# Antibody Fv edits against nitrogen regulatory protein P-II

Target, nitrogen regulatory protein P-II: MRMITAIIRPHKYDELRDALVALGIEGITKTQVAGFGRQRGQTEIYRGREYEVTDVPKLRIDVAVPSGMVDKALAEIEKVTHTGKIGDGKIFVTPLERVIRIRTGEQNENALD

Starting Fv, numbered sequentially along each chain: VH: QVQLKESGPGLVAPSQSLSITCTVSGFPLDTYPYNWVRQPPGKGLEWLGMIQTDGRTAYNSALKSRLSISKDNSKSQVFLKMNSLHTDDTARYYCARKYLSGLEYWGQGTTLTVSS VL: DIQMTQSPASLSASVGETVTITCRASGNVYNTVAWYQQKQGKSPQLLVYYNTVLADGVPSRFSGSGSGTQYSLKINSLQPEDFGSYYCQHTLSTPYTFGGGTKLEIK

Computed backbone of the complex, before any changes:
Amino acid sequence: MRMITAIIRPHKYDELRDALVALGIEGITKTQVAGFGRQRGQTEIYRGREYEVTDVPKLRIDVAVPSGMVDKALAEIEKVTHTGKIGDGKIFVTPLERVIRIRTGEQNENALD
Amino acid sequence: QVQLKESGPGLVAPSQSLSITCTVSGFPLDTYPYNWVRQPPGKGLEWLGMIQTDGRTAYNSALKSRLSISKDNSKSQVFLKMNSLHTDDTARYYCARKYLSGLEYWGQGTTLTVSS
Amino acid sequence: DIQMTQSPASLSASVGETVTITCRASGNVYNTVAWYQQKQGKSPQLLVYYNTVLADGVPSRFSGSGSGTQYSLKINSLQPEDFGSYYCQHTLSTPYTFGGGTKLEIK
Repeated sequence: MRMITAIIRPHKYDELRDALVALGIEGITKTQVAGFGRQRGQTEIYRGREYEVTDVPKLRIDVAVPSGMVDKALAEIEKVTHTGKIGDGKIFVTPLERVIRIRTGEQNENALD
Repeated sequence: QVQLKESGPGLVAPSQSLSITCTVSGFPLDTYPYNWVRQPPGKGLEWLGMIQTDGRTAYNSALKSRLSISKDNSKSQVFLKMNSLHTDDTARYYCARKYLSGLEYWGQGTTLTVSS
Repeated sequence: DIQMTQSPASLSASVGETVTITCRASGNVYNTVAWYQQKQGKSPQLLVYYNTVLADGVPSRFSGSGSGTQYSLKINSLQPEDFGSYYCQHTLSTPYTFGGGTKLEIK
């Protein structure tokens, strides 16, 4: 069991969601975040003065997957979210010790289907 | 229709320099990394180096002192240069586009013979 | 640098047989392994990437497996078009080294 966390460009979300659903991944958590990195900062104007803004809006996508699904999920996420430009984001993979479906009490991979 | 085509001198004398051009058609050059791979006659594949979308390069550790990879996005061309050629550098030279964890598209390759 | 040790160097098999080619990495490559087929006189073709993901158009009789430092390509029910050379490669970090290759010949 793995948690896959992807930090992606916001406009890629709809395509990514559809691709993950097509793989049979049903539970997707989306969180609005801000990222700082190698992207150039944005410039804002406030009361006639120019300010540099260095954080960029991103989406954090969390999906828990069975171990046998990890390779396909990673390949599909990278395929959909890739542009080749700075700011494409990162994918993190972490092990999950336990998963529990709250409604039913199902455990681990039975809780992911 | 993505296509990669290598072109080079064919025959070069020892101690001279090699320049091979990979011409890419069917998509923009600046969205994928490009790799160079060679294959001596009857032998296996040897990775030579790569150029990232942003122009950063990496090279085969044994050959890096003799290799240079560059690109021209406006011409859709990737360049391989190799100095101080030896007869052991005789091989077929390929360019390939990296996508995900693999080299998805390959050129047909161009043969270099290093001989006096 | 991570080295890929591929075995066997050559293999003879009959049509319809199942064969397995192995690659050992000198360090963990986190499933960033690709497999290539090369027919005589032609460019290599991607078969498998991310260890287990088939490239477009590759028949399901090909499968990749493994983890950590041990990886395999299995070809079920060999067909005449499957004879040729096979290479593994890791793409975890540069240099993206290839295995030494396996020549698969008809018996």

All structures and binding effects described here are computed, not measured.

## Light chain at target Asp71

Trial 1 is light Thr52Ser, where the threonine hydrogen-bonds to target Asp71. The edit is predicted to stabilize the complex and becomes the running best. Serine keeps the bond, and heavy Leu100 gains contact with target Ala75. Shedding the methyl group may let the hydroxyl fit more comfortably.

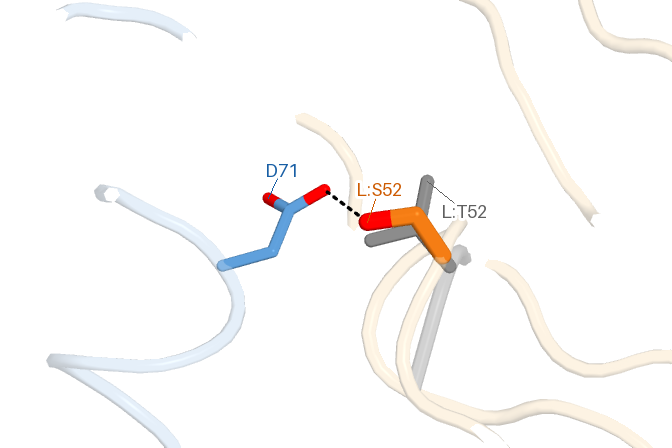
Light Thr52Ser beside target Asp71, with the old side chain gray, the new one orange and target residues blue. These views use one predicted model apiece and draw its polar contacts as dashes; the text goes by what most predictions agree on, which may be fewer bonds.

Trial 2, light Ser52Tyr, replaces that serine and its bond to target Asp71. The variant's predicted binding falls far short of the running best. No reliable pose emerges, but the ring is probably too bulky for this spot.

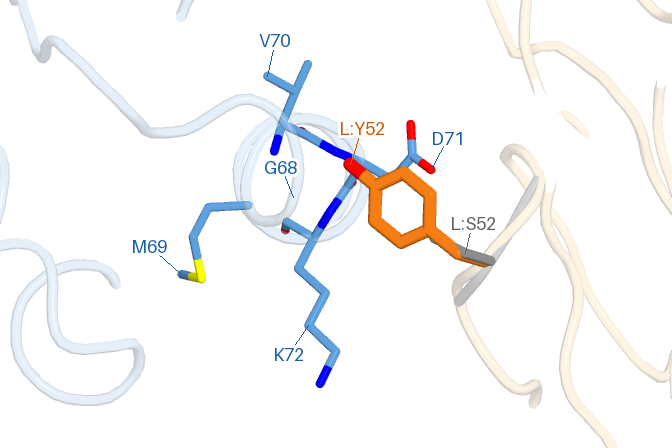
Light Ser52Tyr laid onto the earlier pose, near target Gly68 through Lys72.

Trial 3, light Asn51Gly, removes another hydrogen-bond partner of target Asp71. With this edit, the binder likely ranks far below the running best. The binding mode is uncertain; losing the amide and loosening the loop could both contribute.

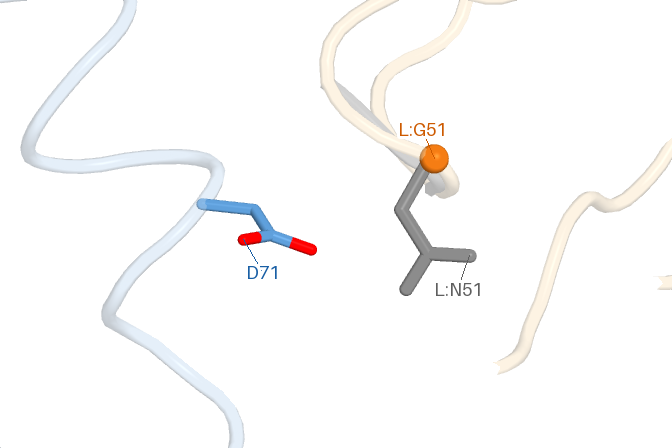
Light Asn51Gly with target Asp71.

## Heavy chain along target Ala75 to Gly84

Trial 4 is heavy Leu100Gly, in CDR-H3, where leucine rests against target Ala75 and Glu78. The computed stability of the complex is about unchanged, and leucine stays. Glycine only grazes Glu78, but heavy Tyr99 gains a hydrogen bond to the target Lys79 backbone and light Tyr50 packs against Glu78. These contacts may offset the loss.

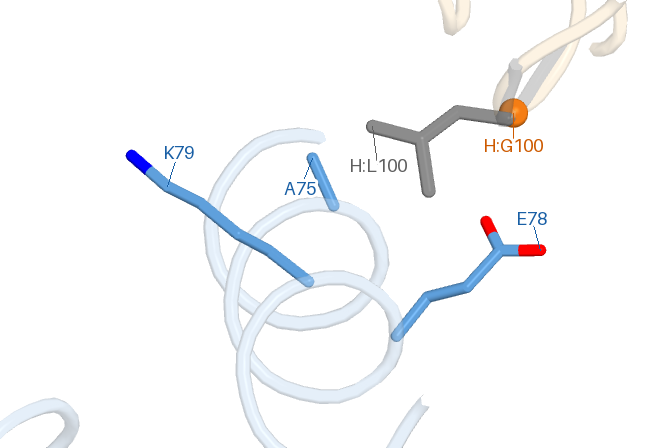
Heavy Leu100Gly with target Ala75, Glu78 and Lys79.

Trial 5, heavy Thr53Asn, changes a CDR-H2 residue that scarcely reaches target Gly84 in the running best. The variant's predicted binding outperforms that design, and the edit is kept. Asparagine hydrogen-bonds to the Gly84 backbone, although heavy Leu100 loses contact with target Ala75. The longer polar side chain probably reaches this target loop more easily.

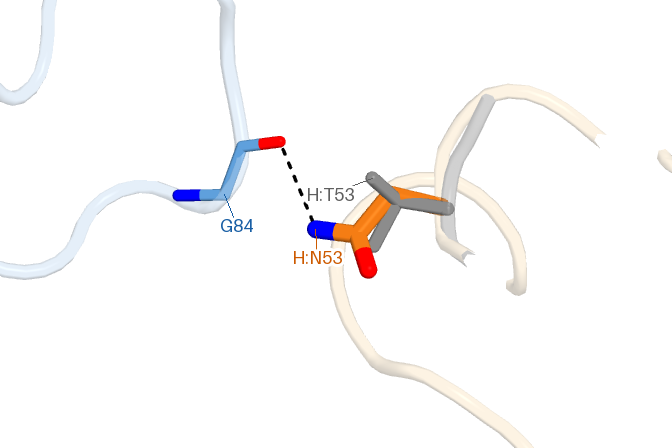
Heavy Thr53Asn with target Gly84.

Trial 6 is heavy Tyr32Ser, in CDR-H1, whose ring lies against target His82. The binder likely ranks alongside the running best, so tyrosine stays. Serine hardly meets His82, and a salt bridge from heavy Asp54 to target Arg38 disappears. Neither contact appears to contribute much.

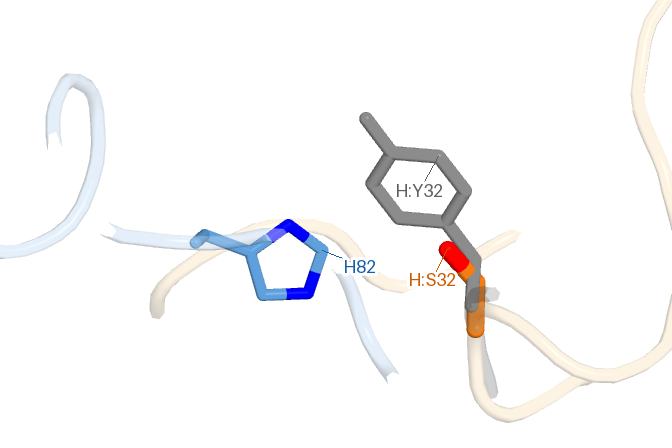
Heavy Tyr32Ser with target His82.

## Light chain over target Ala75

Trial 7, light Tyr50Gly, removes a CDR-L2 side chain that covers target Ala75 and hydrogen-bonds to target Glu78. The edit is predicted to destabilize the complex greatly. Glycine makes only a glancing contact with target Asp71. Alanine's small side chain leaves room for a ring to lie against the helix, and glycine presumably leaves that space unfilled.

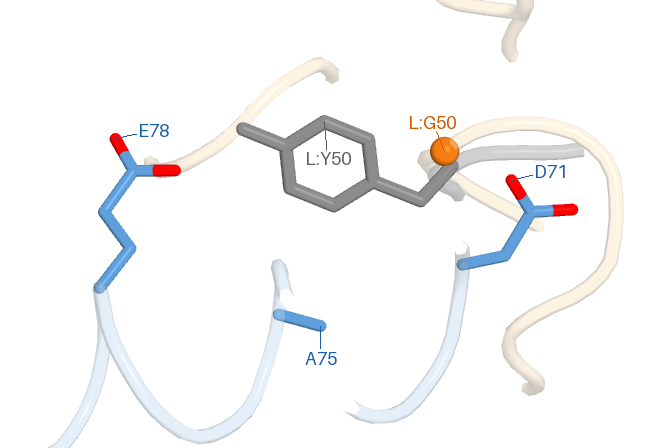
Light Tyr50Gly with target Asp71, Ala75 and Glu78.

Trial 8 is light Tyr49Val, at a framework position that also touches target Ala75. In modelled binding, the variant outperforms the running best and replaces it. Valine has no consistent target contact, heavy Leu100 regains Ala75, and the bridge from heavy Asp54 to target Arg38 is lost. Removing the ring may give neighboring side chains room to settle.

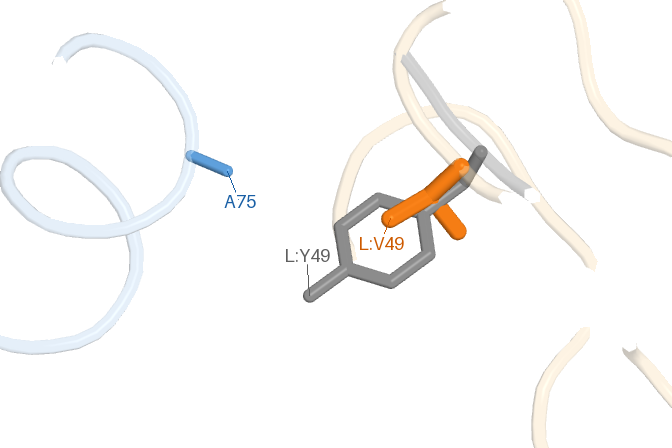
Light Tyr49Val with target Ala75.

## CDR-H2 at target Gly84

Trial 9, heavy Asn53Asp, alters the amide bonded to the backbone of target Gly84. The binder likely ranks below the running best, so asparagine stays. Aspartate barely reaches Gly84. It is similar in size but charged and unable to donate a hydrogen bond, which suggests that asparagine acts as a donor here.

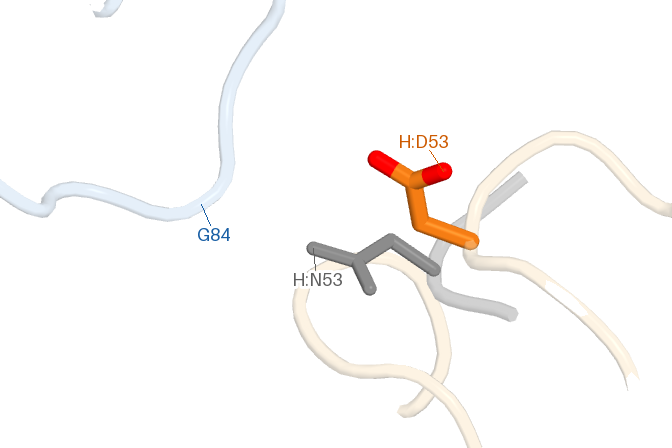
Heavy Asn53Asp with target Gly84.

## Light chain around target Asp71 and Lys72

Trial 10 is light Asn31Phe, in CDR-L1, where asparagine both hydrogen-bonds to and presses against target Asp71. The prediction is a much less stable complex. The variant cannot be placed with confidence, but a large nonpolar ring is plausibly a poor substitute for an amide beside a carboxylate.

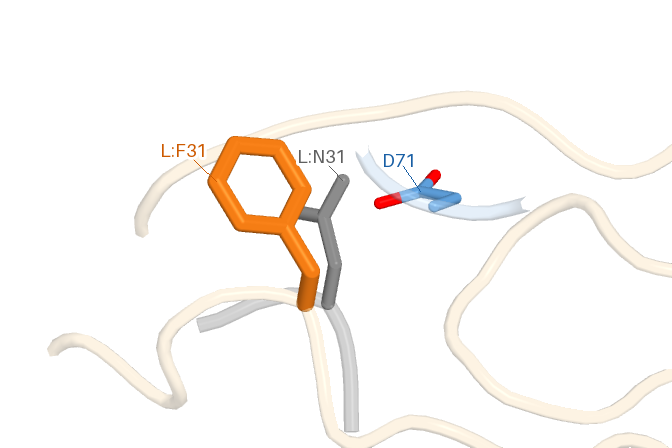
Light Asn31Phe with target Asp71.

Trial 11, light Ser52Glu, replaces the hydroxyl bonded to target Asp71. The variant's expected binding greatly underperforms the running best. Glutamate lies against Asp71, bringing two negative charges together. Repulsion and extra bulk probably compound the loss of the hydrogen bond.

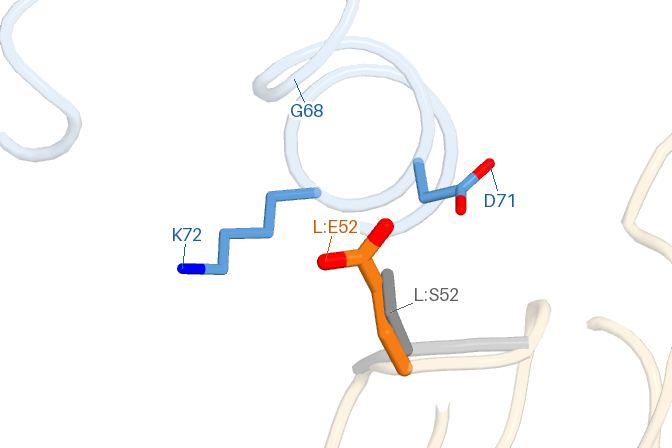
Light Ser52Glu with target Gly68, Asp71 and Lys72.

Trial 12 is light Val53Ile, where valine nestles against target Asp71, Lys72 and Ala75. The binder likely ranks far below the running best. Isoleucine keeps the first two contacts but loses Ala75, and the return of the bridge from heavy Asp54 to target Arg38 does not compensate. Even one extra carbon may spoil a close fit against the helix.

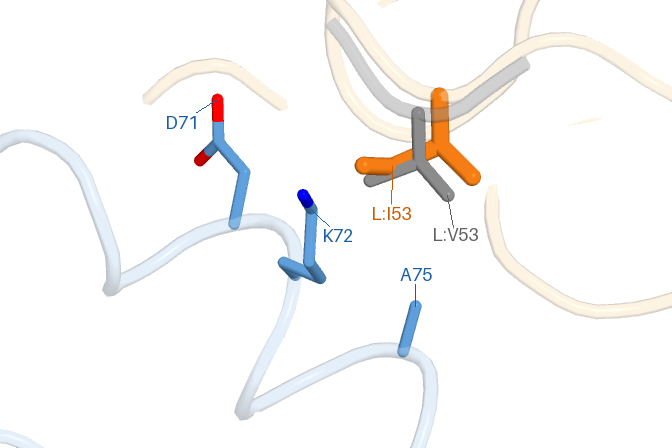
Light Val53Ile with target Asp71, Lys72 and Ala75.

## CDR-H1 at target His82

Trial 13, heavy Tyr32Ile, exchanges the ring resting on target His82 for a branched aliphatic side chain. Predicted stability is essentially unchanged, and the edit is not carried forward. Isoleucine still contacts His82; light Tyr50 gains packing against target Glu78, while heavy Tyr99 loses target Lys79. With serine also tolerated, this position seems undemanding.

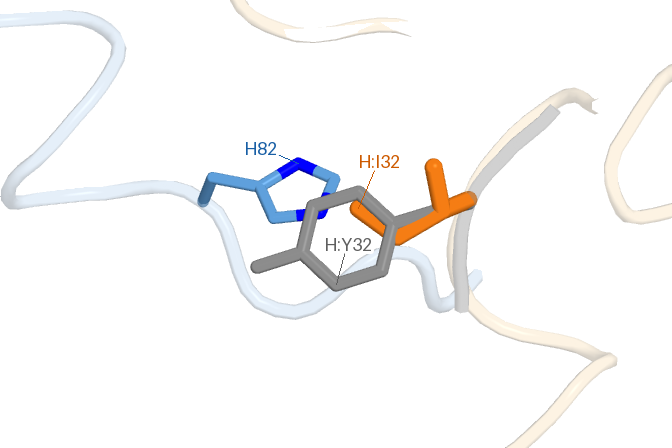
Heavy Tyr32Ile with target His82.

## CDR-L2 and CDR-H3 around target Glu78

Trial 14 is light Tyr50Asp, replacing the tyrosine that lies over target Ala75 and bonds to target Glu78. The variant's computed binding falls far behind the running best. No trustworthy pose results. Besides removing the ring, the edit probably puts a negative charge near target Asp71 and Glu78.

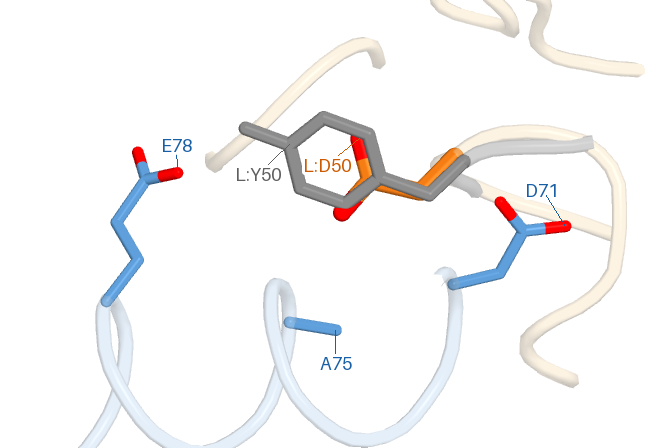
Light Tyr50Asp laid onto the earlier pose, with target Asp71, Ala75 and Glu78.

Trial 15, light Tyr50Asn, puts a neutral amide in place of the same tyrosine at target Ala75 and Glu78. The binder likely ranks below the running best, so tyrosine stays. Asparagine gives up both contacts and hydrogen-bonds to the backbone of target Asp71 instead. That bond and the lack of charge may explain why it costs less than glycine or aspartate.

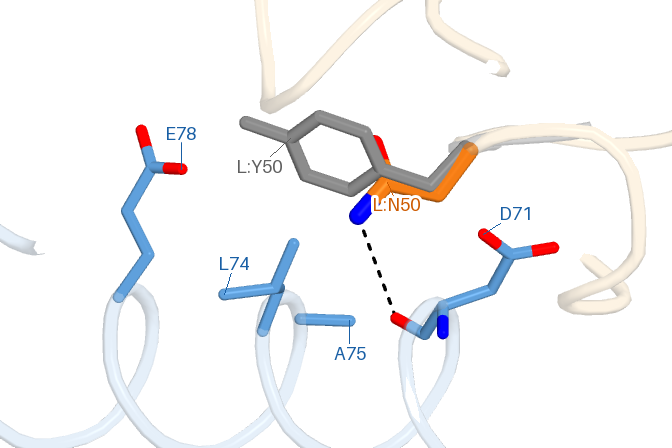
Light Tyr50Asn with target Asp71, Leu74, Ala75 and Glu78.

Trial 16 is heavy Tyr99Phe, where the tyrosine leans on target Lys79. The edit is predicted to stabilize the complex and is kept. Phenylalanine contacts target Glu78, Lys79 and His82. Without a hydroxyl to accommodate, the ring may sit more closely against His82 and the nonpolar stems of the two charged residues.

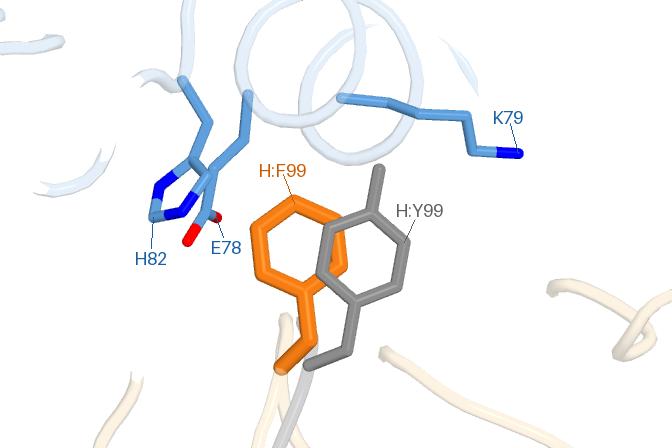
Heavy Tyr99Phe with target Glu78, Lys79 and His82.

## The resulting interface

The best design overall carries heavy Thr53Asn and Tyr99Phe with light Tyr49Val and Thr52Ser. It is predicted to bind far better than the starting Fv, with a confidently modelled interface.

Its sequence: VH: QVQLKESGPGLVAPSQSLSITCTVSGFPLDTYPYNWVRQPPGKGLEWLGMIQNDGRTAYNSALKSRLSISKDNSKSQVFLKMNSLHTDDTARYYCARKFLSGLEYWGQGTTLTVSS VL: DIQMTQSPASLSASVGETVTITCRASGNVYNTVAWYQQKQGKSPQLLVVYNSVLADGVPSRFSGSGSGTQYSLKINSLQPEDFGSYYCQHTLSTPYTFGGGTKLEIK

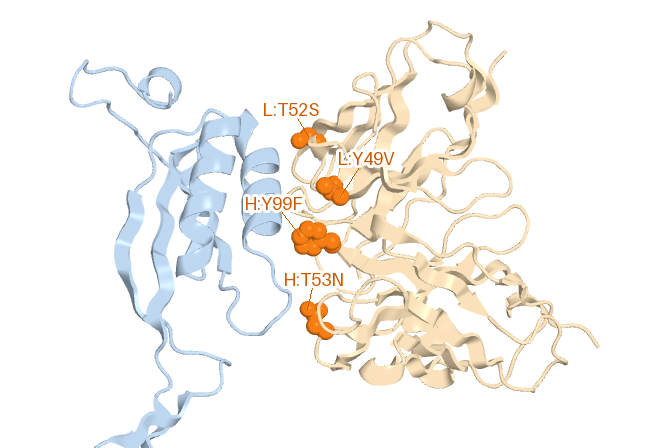
The whole final complex, with the target pale blue, the binder pale orange and side chains that differ from the start as orange spheres.

## What the target wants

The predictions favor compact, neutral hydrogen-bond donors around target Asp71, supplied by light Asn31, Asn51 and Ser52. Along the same helix, they favor light Tyr50 covering target Ala75 and bonding to Glu78, and valine at light 53. At light 49, valine is preferred to tyrosine even though it gives up direct contact.

In the heavy chain, the predictions favor a nonpolar ring at 99 against target Glu78, Lys79 and His82, and a neutral amide at 53 for the target Gly84 backbone. Heavy 32 and 100 tolerate the substitutions tried. Heavy Asp30 pairs with target Lys85, the heavy Thr31 backbone bonds to target His82, and heavy Arg56 sits near the like-charged target Arg38, but none of these three was edited, so their importance is untested.

The predictions argue against acidic side chains at light 50, light 52 and heavy 53, against added bulk at light 31, 52 and 53, and against stripping light 50 or 51 down to glycine.